# Designing a minibinder against a Kocuria DUF3263 domain-containing protein

Target sequence: MTTTTEEHPTALAGDAPDVLDEFERAMLDLEGQRFKYAGIKRDAITKLMVEHGYRDHSPDIRFYQILNTLIERPAAWEYAPALMKRLAEKRSL

Starting binder: MSEIEKEAERLAENIKSYEEYKEFQKLVLKEAKRRVKKRNSALYERKLELIEAYLWAALSDLDDTKNPSSEESGKAVQERVEEALEILKEILQ

The two are predicted to dock like this:
């Protein structure tokens, strides 16, 4: 019953390349969208966060806490370079 | 109330544009970072991280909506601004 197809999971677990998972990509996709009103964006953020198990007091604020760590990762810059440039410019000013 | 708190409140009352928001953000970040560095405390570092999340959420509300001057978007930004101001007051005590 035991399979040996997992002989390289250690490389992924211990020293895997910096890649974004599905949730992190969804966060960046959402941050890059334009919305008619801020409330609509806030609702979309809350839905995303709750779907991934974040049932915090303020899931939308947790989103930005995580996003702020994401914008420091090279993988986020590879995935959404235009978004990262925009965020860096706006936040540094 | 300190001069910094008075100025932050004055700026918070007049945010109708990206530039007015950036003036508020600049003051709050500068003074919060200065006080947190002086306190050298994990509690104050967490407060600073929370201020940053609220400020970056408000910036996103302004940047990512098609109607940033609308009443709905203005209320969204105001809510996040007031939360950041409350935390700043805690830091400055």
């Amino acid at each position: 019953m035991t399979t040996t197809t997992e002989e390289h999971p250690t490389a992924l677990a211990g020293d895997a390349p910096d890649v974004l998972d599905e949730f992190e990509r969804a966060m960046l996709d959402l941050e890059g969208q334009r919305f008619k009103y801020a409330g609509i964006k806030r609702d979309a953020i809350t839905k995303l966060m709750v779907e991934h198990g974040y049932r915090d007091h303020s899931p939308d604020i947790r989103f930005y806490q995580i996003l702020n760590t994401l914008i420091e990762r090279p993988a986020a810059w590879e995935y959404a370079p235009a978004l990262m440039k925009r965020l860096a410019e706006k936040r540094s000013l | 109330m300190s001069e910094i708190e008075k100025e932050a409140e004055r700026l918070a009352e007049n945010i109708k544009s990206y530039e007015e928001y950036k003036e508020f953000q600049k003051l709050v970040l500068k003074e919060a970072k200065r006080r947190v560095k002086k306190r050298n405390s994990a509690l104050y570092e967490r407060k600073l991280e929370l201020i940053e999340a609220y400020l970056w959420a408000a910036l996103s509300d302004l940047d990512d909506t098609k109607n940033p001057s609308s009443e709905e978007s203005g209320k969204a930004v105001q809510e996040r601004v007031e939360e950041a101001l409350e935390i700043l007051k805690e830091i400055l005590q």

All structures and binding effects here are a model's predictions, plausible but never measured.

## 1. Binder positions 8, 63 and 64

With A to V at position 8, D to E at 63 and D to S at 64, the binder was predicted to hold the target about as firmly. V8 lay outside the interface, and E63 added a salt bridge to target K90. S64 gave up salt bridges to target K41 and R86, but hydrogen-bonded to K41 and removed a negative charge near target E31. These effects may have cancelled. The starting binder remained the template, the base for further mutations.

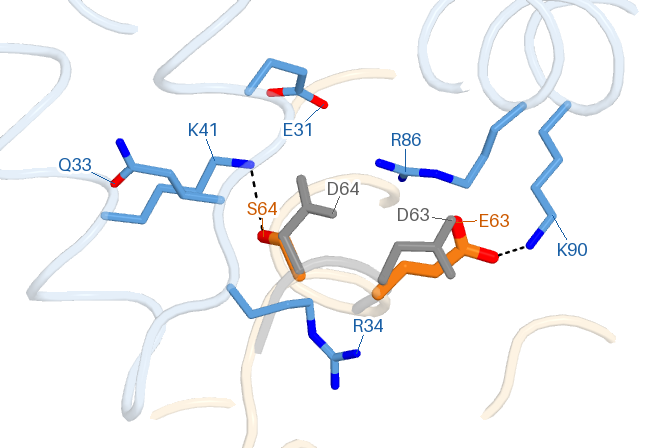
D to S at 64 and D to E at 63 near target E31, K41, R86 and K90, with old side chains gray, new ones orange and target residues blue. These views use one predicted model apiece and draw its polar contacts as dashes; the text goes by what most predictions agree on, which may be fewer bonds.

## 2. Binder position 18

With Y to D at position 18, the modelled complex seemed more loosely bound. The tyrosine, on helix 2, had only grazed target K90, and aspartate made no lasting contact. Binder S60 also lost its hydrogen bond to target E31, so the cost may have been indirect. The template was kept.

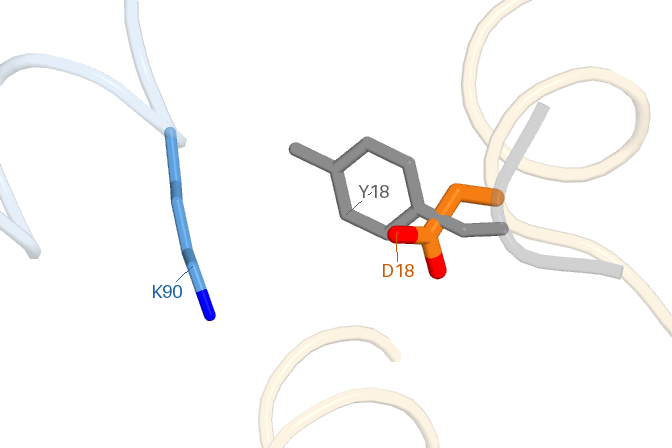
Y to D at 18, with target K90.

## 3. Binder position 57

When A became I at position 57, predicted engagement of the target waned sharply. The alanine, on helix 3, had rested against target Y64, whereas the variant could not be placed reliably. A branched side chain probably did not fit there, and the template kept alanine.

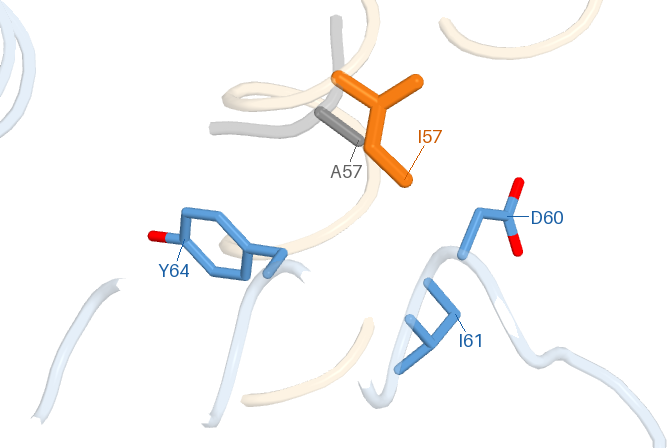
A to I at 57, with target D60, I61 and Y64.

## 4. Binder positions 64, 65 and 73

For D to S at position 64, T to V at 65 and S to N at 73, binding was expected to be stronger than the template's. S64 again traded salt bridges for a hydrogen bond to target K41, removing the charge beside target E31. V65 stayed against target A38, and the backbone at both 64 and 65 gained hydrogen bonds to target R34. N73 bonded to the backbone of target K36 and A38, where serine had made little contact. No mutation could be credited alone, and all three entered the new template.

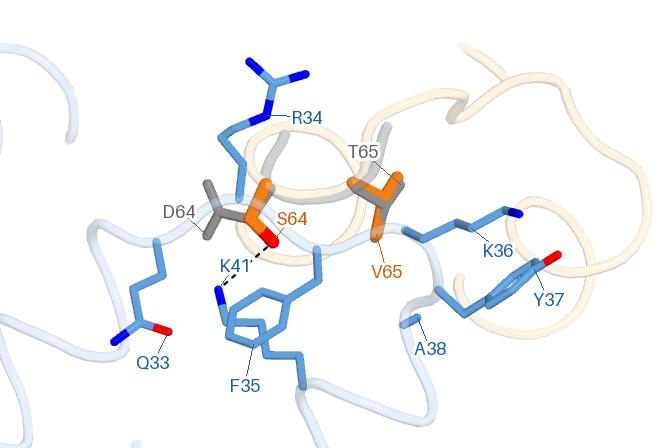
D to S at 64 and T to V at 65, with target R34, F35, A38 and K41.

## 5. Binder positions 18, 61 and 76

Together, Y to E at position 18, D to S at 61 and A to V at 76 amounted to a large predicted loss for binding. E18 formed a salt bridge with target K90 but lacked tyrosine's hydrogen bond to its backbone. Target R42 lost its salt bridge to binder D61 and its hydrogen bond to the backbone at 76. The new charge pair apparently could not compensate, and the template stood.

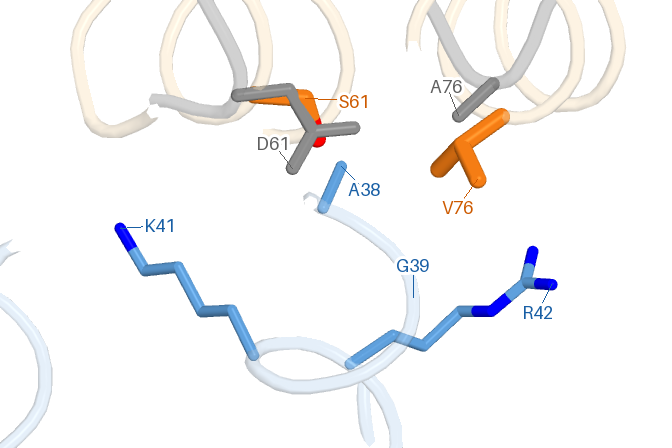
A to V at 76 and D to S at 61, with target A38 and R42.

## 6. Binder positions 49, 54 and 59

Changing E to S at position 49, Y to A at 54 and L to I at 59 probably left the binder less tightly bound in the model. S49 gained a hydrogen bond to target Q65, and A54 still touched target I61. However, I59 lost leucine's contacts with target K90 and R91, whose long side chains offer nonpolar surface. That loss or the missing ring at 54 could have been responsible. None was retained.

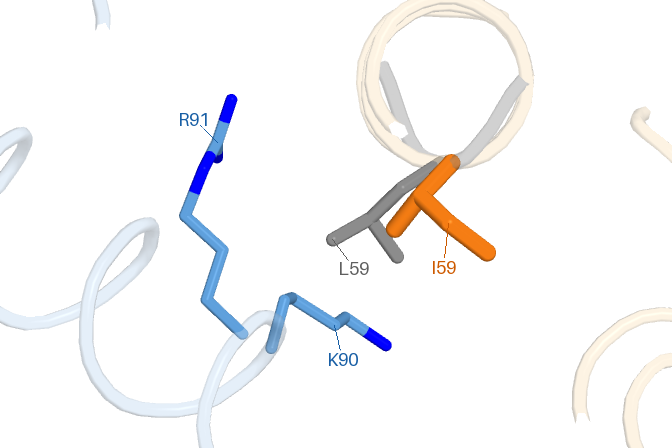
L to I at 59, with target K90 and R91.

## 7. Binder position 76

With A to V at position 76 alone, the binder was predicted to hold the target less firmly. Valine leaned on target A38, but the backbone hydrogen bond to target R42 disappeared, as did binder N73's bond to target K36. The extra bulk may have nudged helix 4 aside. Alanine stayed.

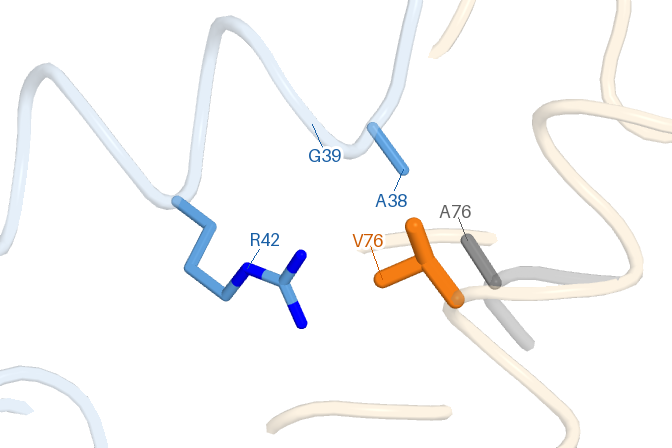
A to V at 76, with target A38, G39 and R42.

## 8. Binder position 80

With R to D at position 80, the modelled complex seemed much more loosely bound. Arginine had lain against target R42, despite their like charges, and formed a salt bridge with target D60. Aspartate lost that bridge and hardly reached R42. The bridge apparently outweighed the repulsion, and the template kept arginine.

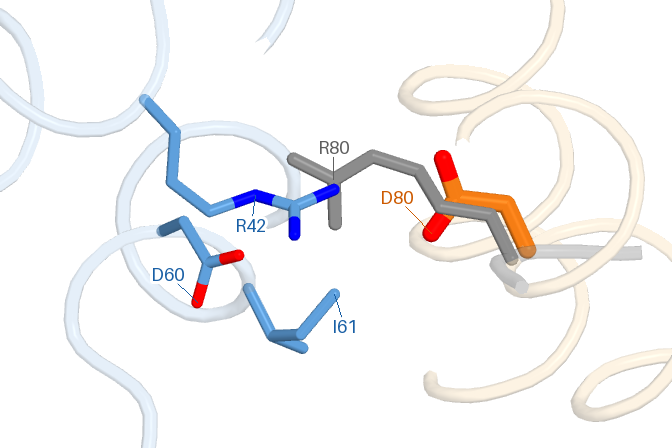
R to D at 80, with target R42 and D60.

## 9. Binder positions 76, 77 and 79

After A to F at position 76, V to M at 77 and E to R at 79, predicted engagement fell steeply. F76 covered target A38, G39 and R42 but lost the backbone hydrogen bond to R42. Neither M77 nor R79 held a contact, so the salt bridge from 79 to R42 was gone. Added bulk seemed a poor substitute for these polar links, and the variant was dropped.

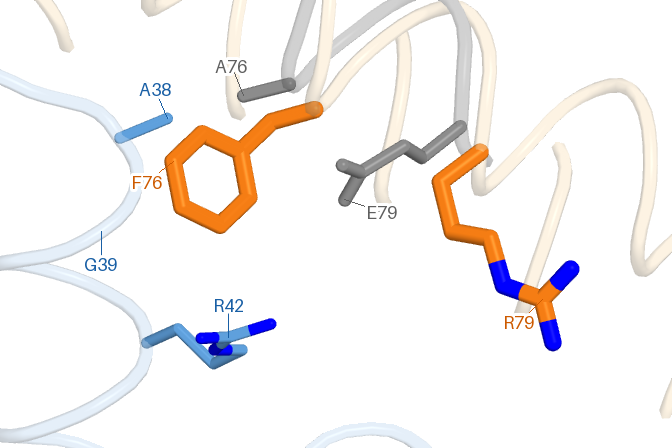
A to F at 76 and E to R at 79, with target A38, G39 and R42.

## 10. Binder positions 22, 77 and 80

For K to P at position 22, V to I at 77 and R to D at 80, expected binding was far weaker than the template's. This time D80 paired with target R42, but the bridge to target D60 was again missing. I77 made no contact. P22 lost lysine's contact with target L93 and may have distorted helix 2, since proline cannot donate a backbone hydrogen bond. The template was unchanged.

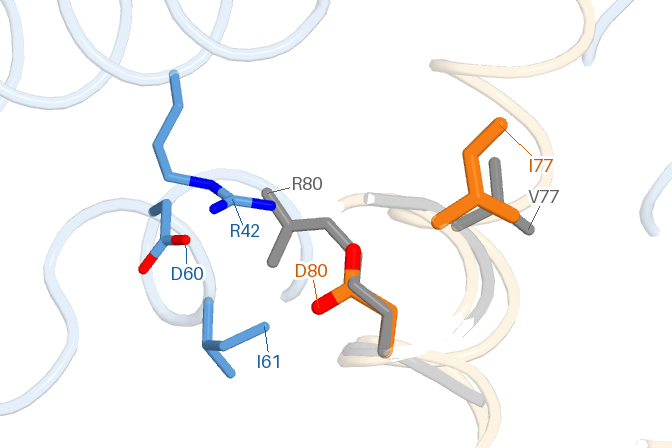
R to D at 80 and V to I at 77, with target R42 and D60.

## 11. Binder positions 50, 59 and 61

The combination of L to F at position 50, L to A at 59 and D to M at 61 was a predicted loss for binding. F50 settled against target I61, but A59 only brushed target K90 and no longer reached R91. M61 preserved contact with target A38 without the salt bridge to R42. The losses presumably outweighed the new aromatic contact, and none was adopted.

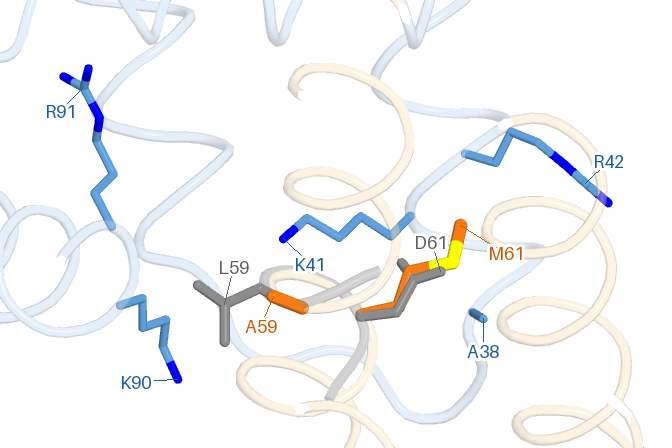
D to M at 61 and L to A at 59, with target A38, R42, K90 and R91.

## 12. Binder position 64

Reverting S to D at position 64 left the binder much less tightly bound in the prediction. Aspartate regained salt bridges to target K41 and R86, but again sat near target E31. The backbone hydrogen bond to target R34 vanished, along with binder D63's bridge to R86. Serine therefore mattered in this template, perhaps because it bonded to K41 without repelling E31, and it was retained.

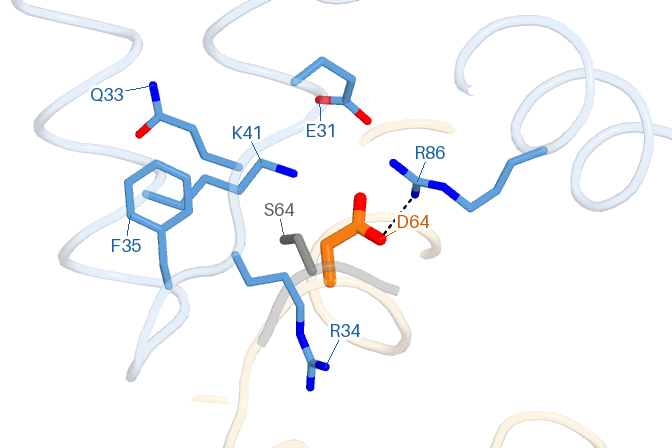
S to D at 64, with target E31, R34, K41 and R86.

## 13. Binder positions 59, 61 and 64

With L to S at position 59, D to N at 61 and S to D at 64, the binder's predicted hold was far less firm. S59 lost touch with target K90 and R91, and neutral N61 lost the salt bridge to target R42. Aspartate at 64, back beside target E31, had already been very costly alone, so the others' share was unclear. The template stood.

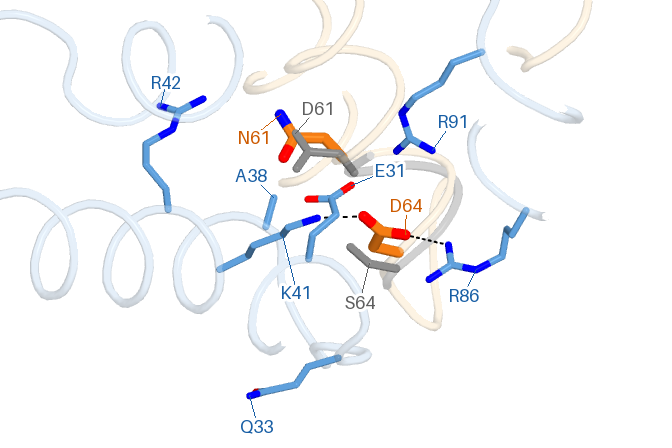
S to D at 64 and D to N at 61, with target E31, K41, R42 and R86.

## 14. Binder position 54

With Y to S at position 54, the modelled complex seemed far looser. Tyrosine had lain against target I61, which serine scarcely reached. A small polar group probably left this hydrophobic side chain poorly covered. The template kept tyrosine.

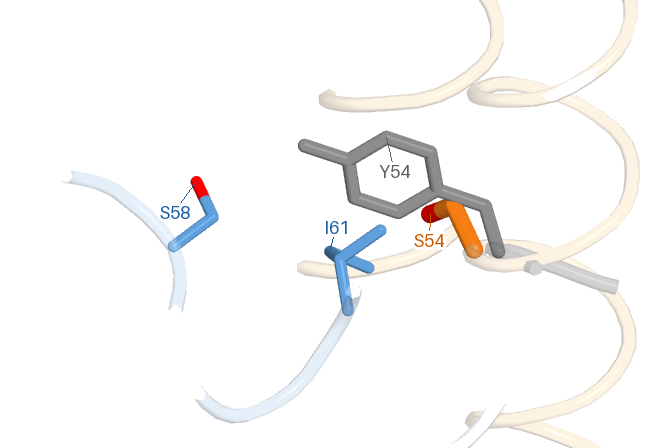
Y to S at 54, with target S58 and I61.

## 15. Binder position 57

When A became G at position 57, predicted engagement waned. Without the methyl group, contact with target Y64 became marginal, and glycine may also have destabilized helix 3. Given the isoleucine result, the space seemed sized for alanine, which stayed.

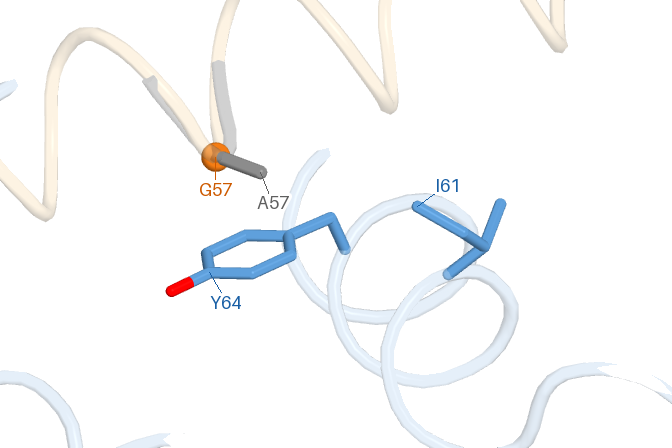
A to G at 57, with target I61 and Y64.

## 16. Binder positions 22, 57 and 80

For K to V at position 22, A to L at 57 and R to H at 80, expected binding was much weaker than the template's. No dependable bound arrangement emerged, so the new contacts could not be read. The original residues had met target L93, Y64 and D60, respectively. Crowding at 57 was a plausible cause, as with isoleucine, but was not isolated. The variant was set aside.

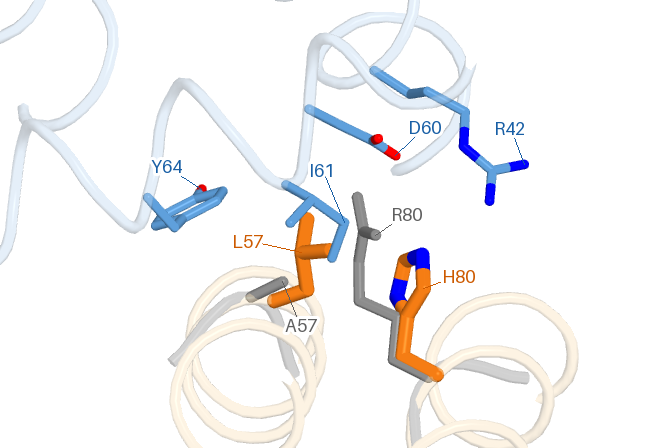
A to L at 57 and R to H at 80, with target R42, D60 and Y64.

## 17. Binder position 65

Changing V to D at position 65 was a predicted loss for binding. Aspartate kept neither valine's contact with target A38 nor its backbone hydrogen bond to target R34. Binder S64 and K66 also lost hydrogen bonds, to target K41 and F35 respectively. A charge beside nonpolar A38 probably unsettled this binder loop, so valine remained.

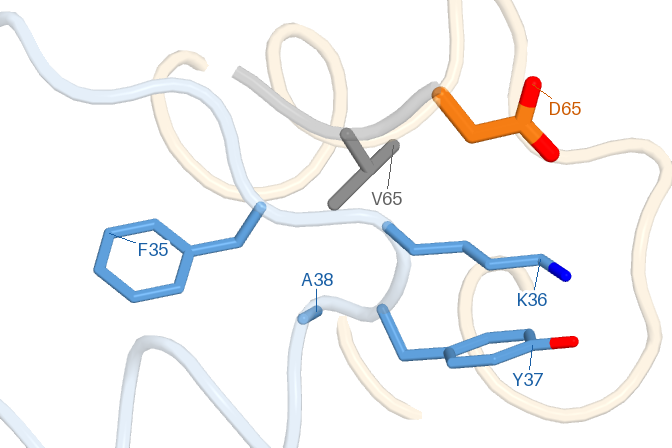
V to D at 65, with target F35, Y37 and A38.

## 18. Binder position 56

Replacing W with Y at position 56 probably left the binder more tightly bound, according to the prediction. Tryptophan had touched target N68 and R91 and hydrogen-bonded to N68, while tyrosine kept only the R91 contact. The contacts did not explain the gain, though the smaller ring may have fitted more easily. This variant became the template.

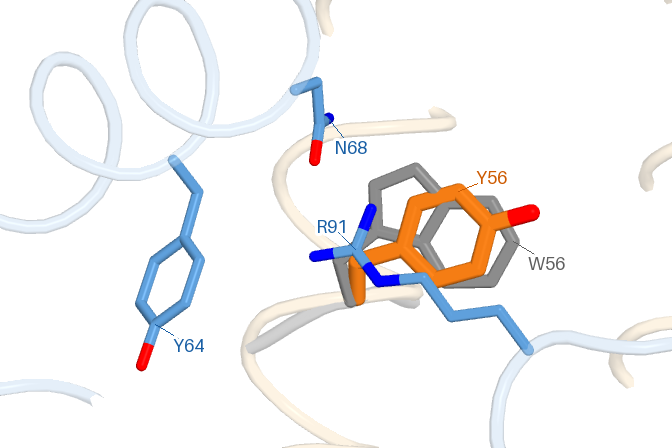
W to Y at 56, with target Y64, N68 and R91.

## The final binder and what the predictions favored

The best design carried W to Y at 56, D to S at 64, T to V at 65 and S to N at 73. It had a confidently modelled interface and was predicted to bind far better than the starting binder.

Final binder: MSEIEKEAERLAENIKSYEEYKEFQKLVLKEAKRRVKKRNSALYERKLELIEAYLYAALSDLDSVKNPSSEENGKAVQERVEEALEILKEILQ

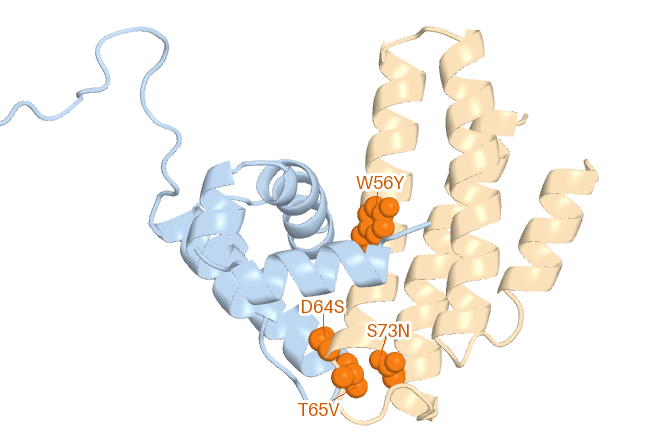
The final complex, with the target pale blue, the binder pale orange and side chains that differ from the start as orange spheres.

Binder helix 3 carried most of the interface. The predictions favored a large aromatic at 54 against target I61, tyrosine over tryptophan at 56 against target R91, and alanine at 57 against target Y64. Leucine at 59 and aspartate at 61 were worth preserving, though neither was changed alone. Binder S60 bonded to target E31, K41 and Y64, and binder D63 paired with target R86 and K90, but neither was tested in isolation.

At the end of that helix and into the loop, the predictions favored neutral serine at 64 and valine at 65, with backbone bonding to target F35. On helix 4, they favored alanine at 76, arginine at 80 to reach target D60 and, less certainly, glutamate at 79 facing target R42. On helix 2, they favored keeping Y18 near target K90.

The changes to avoid were bulk at 57 or 76, glycine at 57, serine at 54, and aspartate at 18, 64, 65 or 80. Although the target offered many basic residues, new acidic side chains never improved predicted binding, even when they formed salt bridges.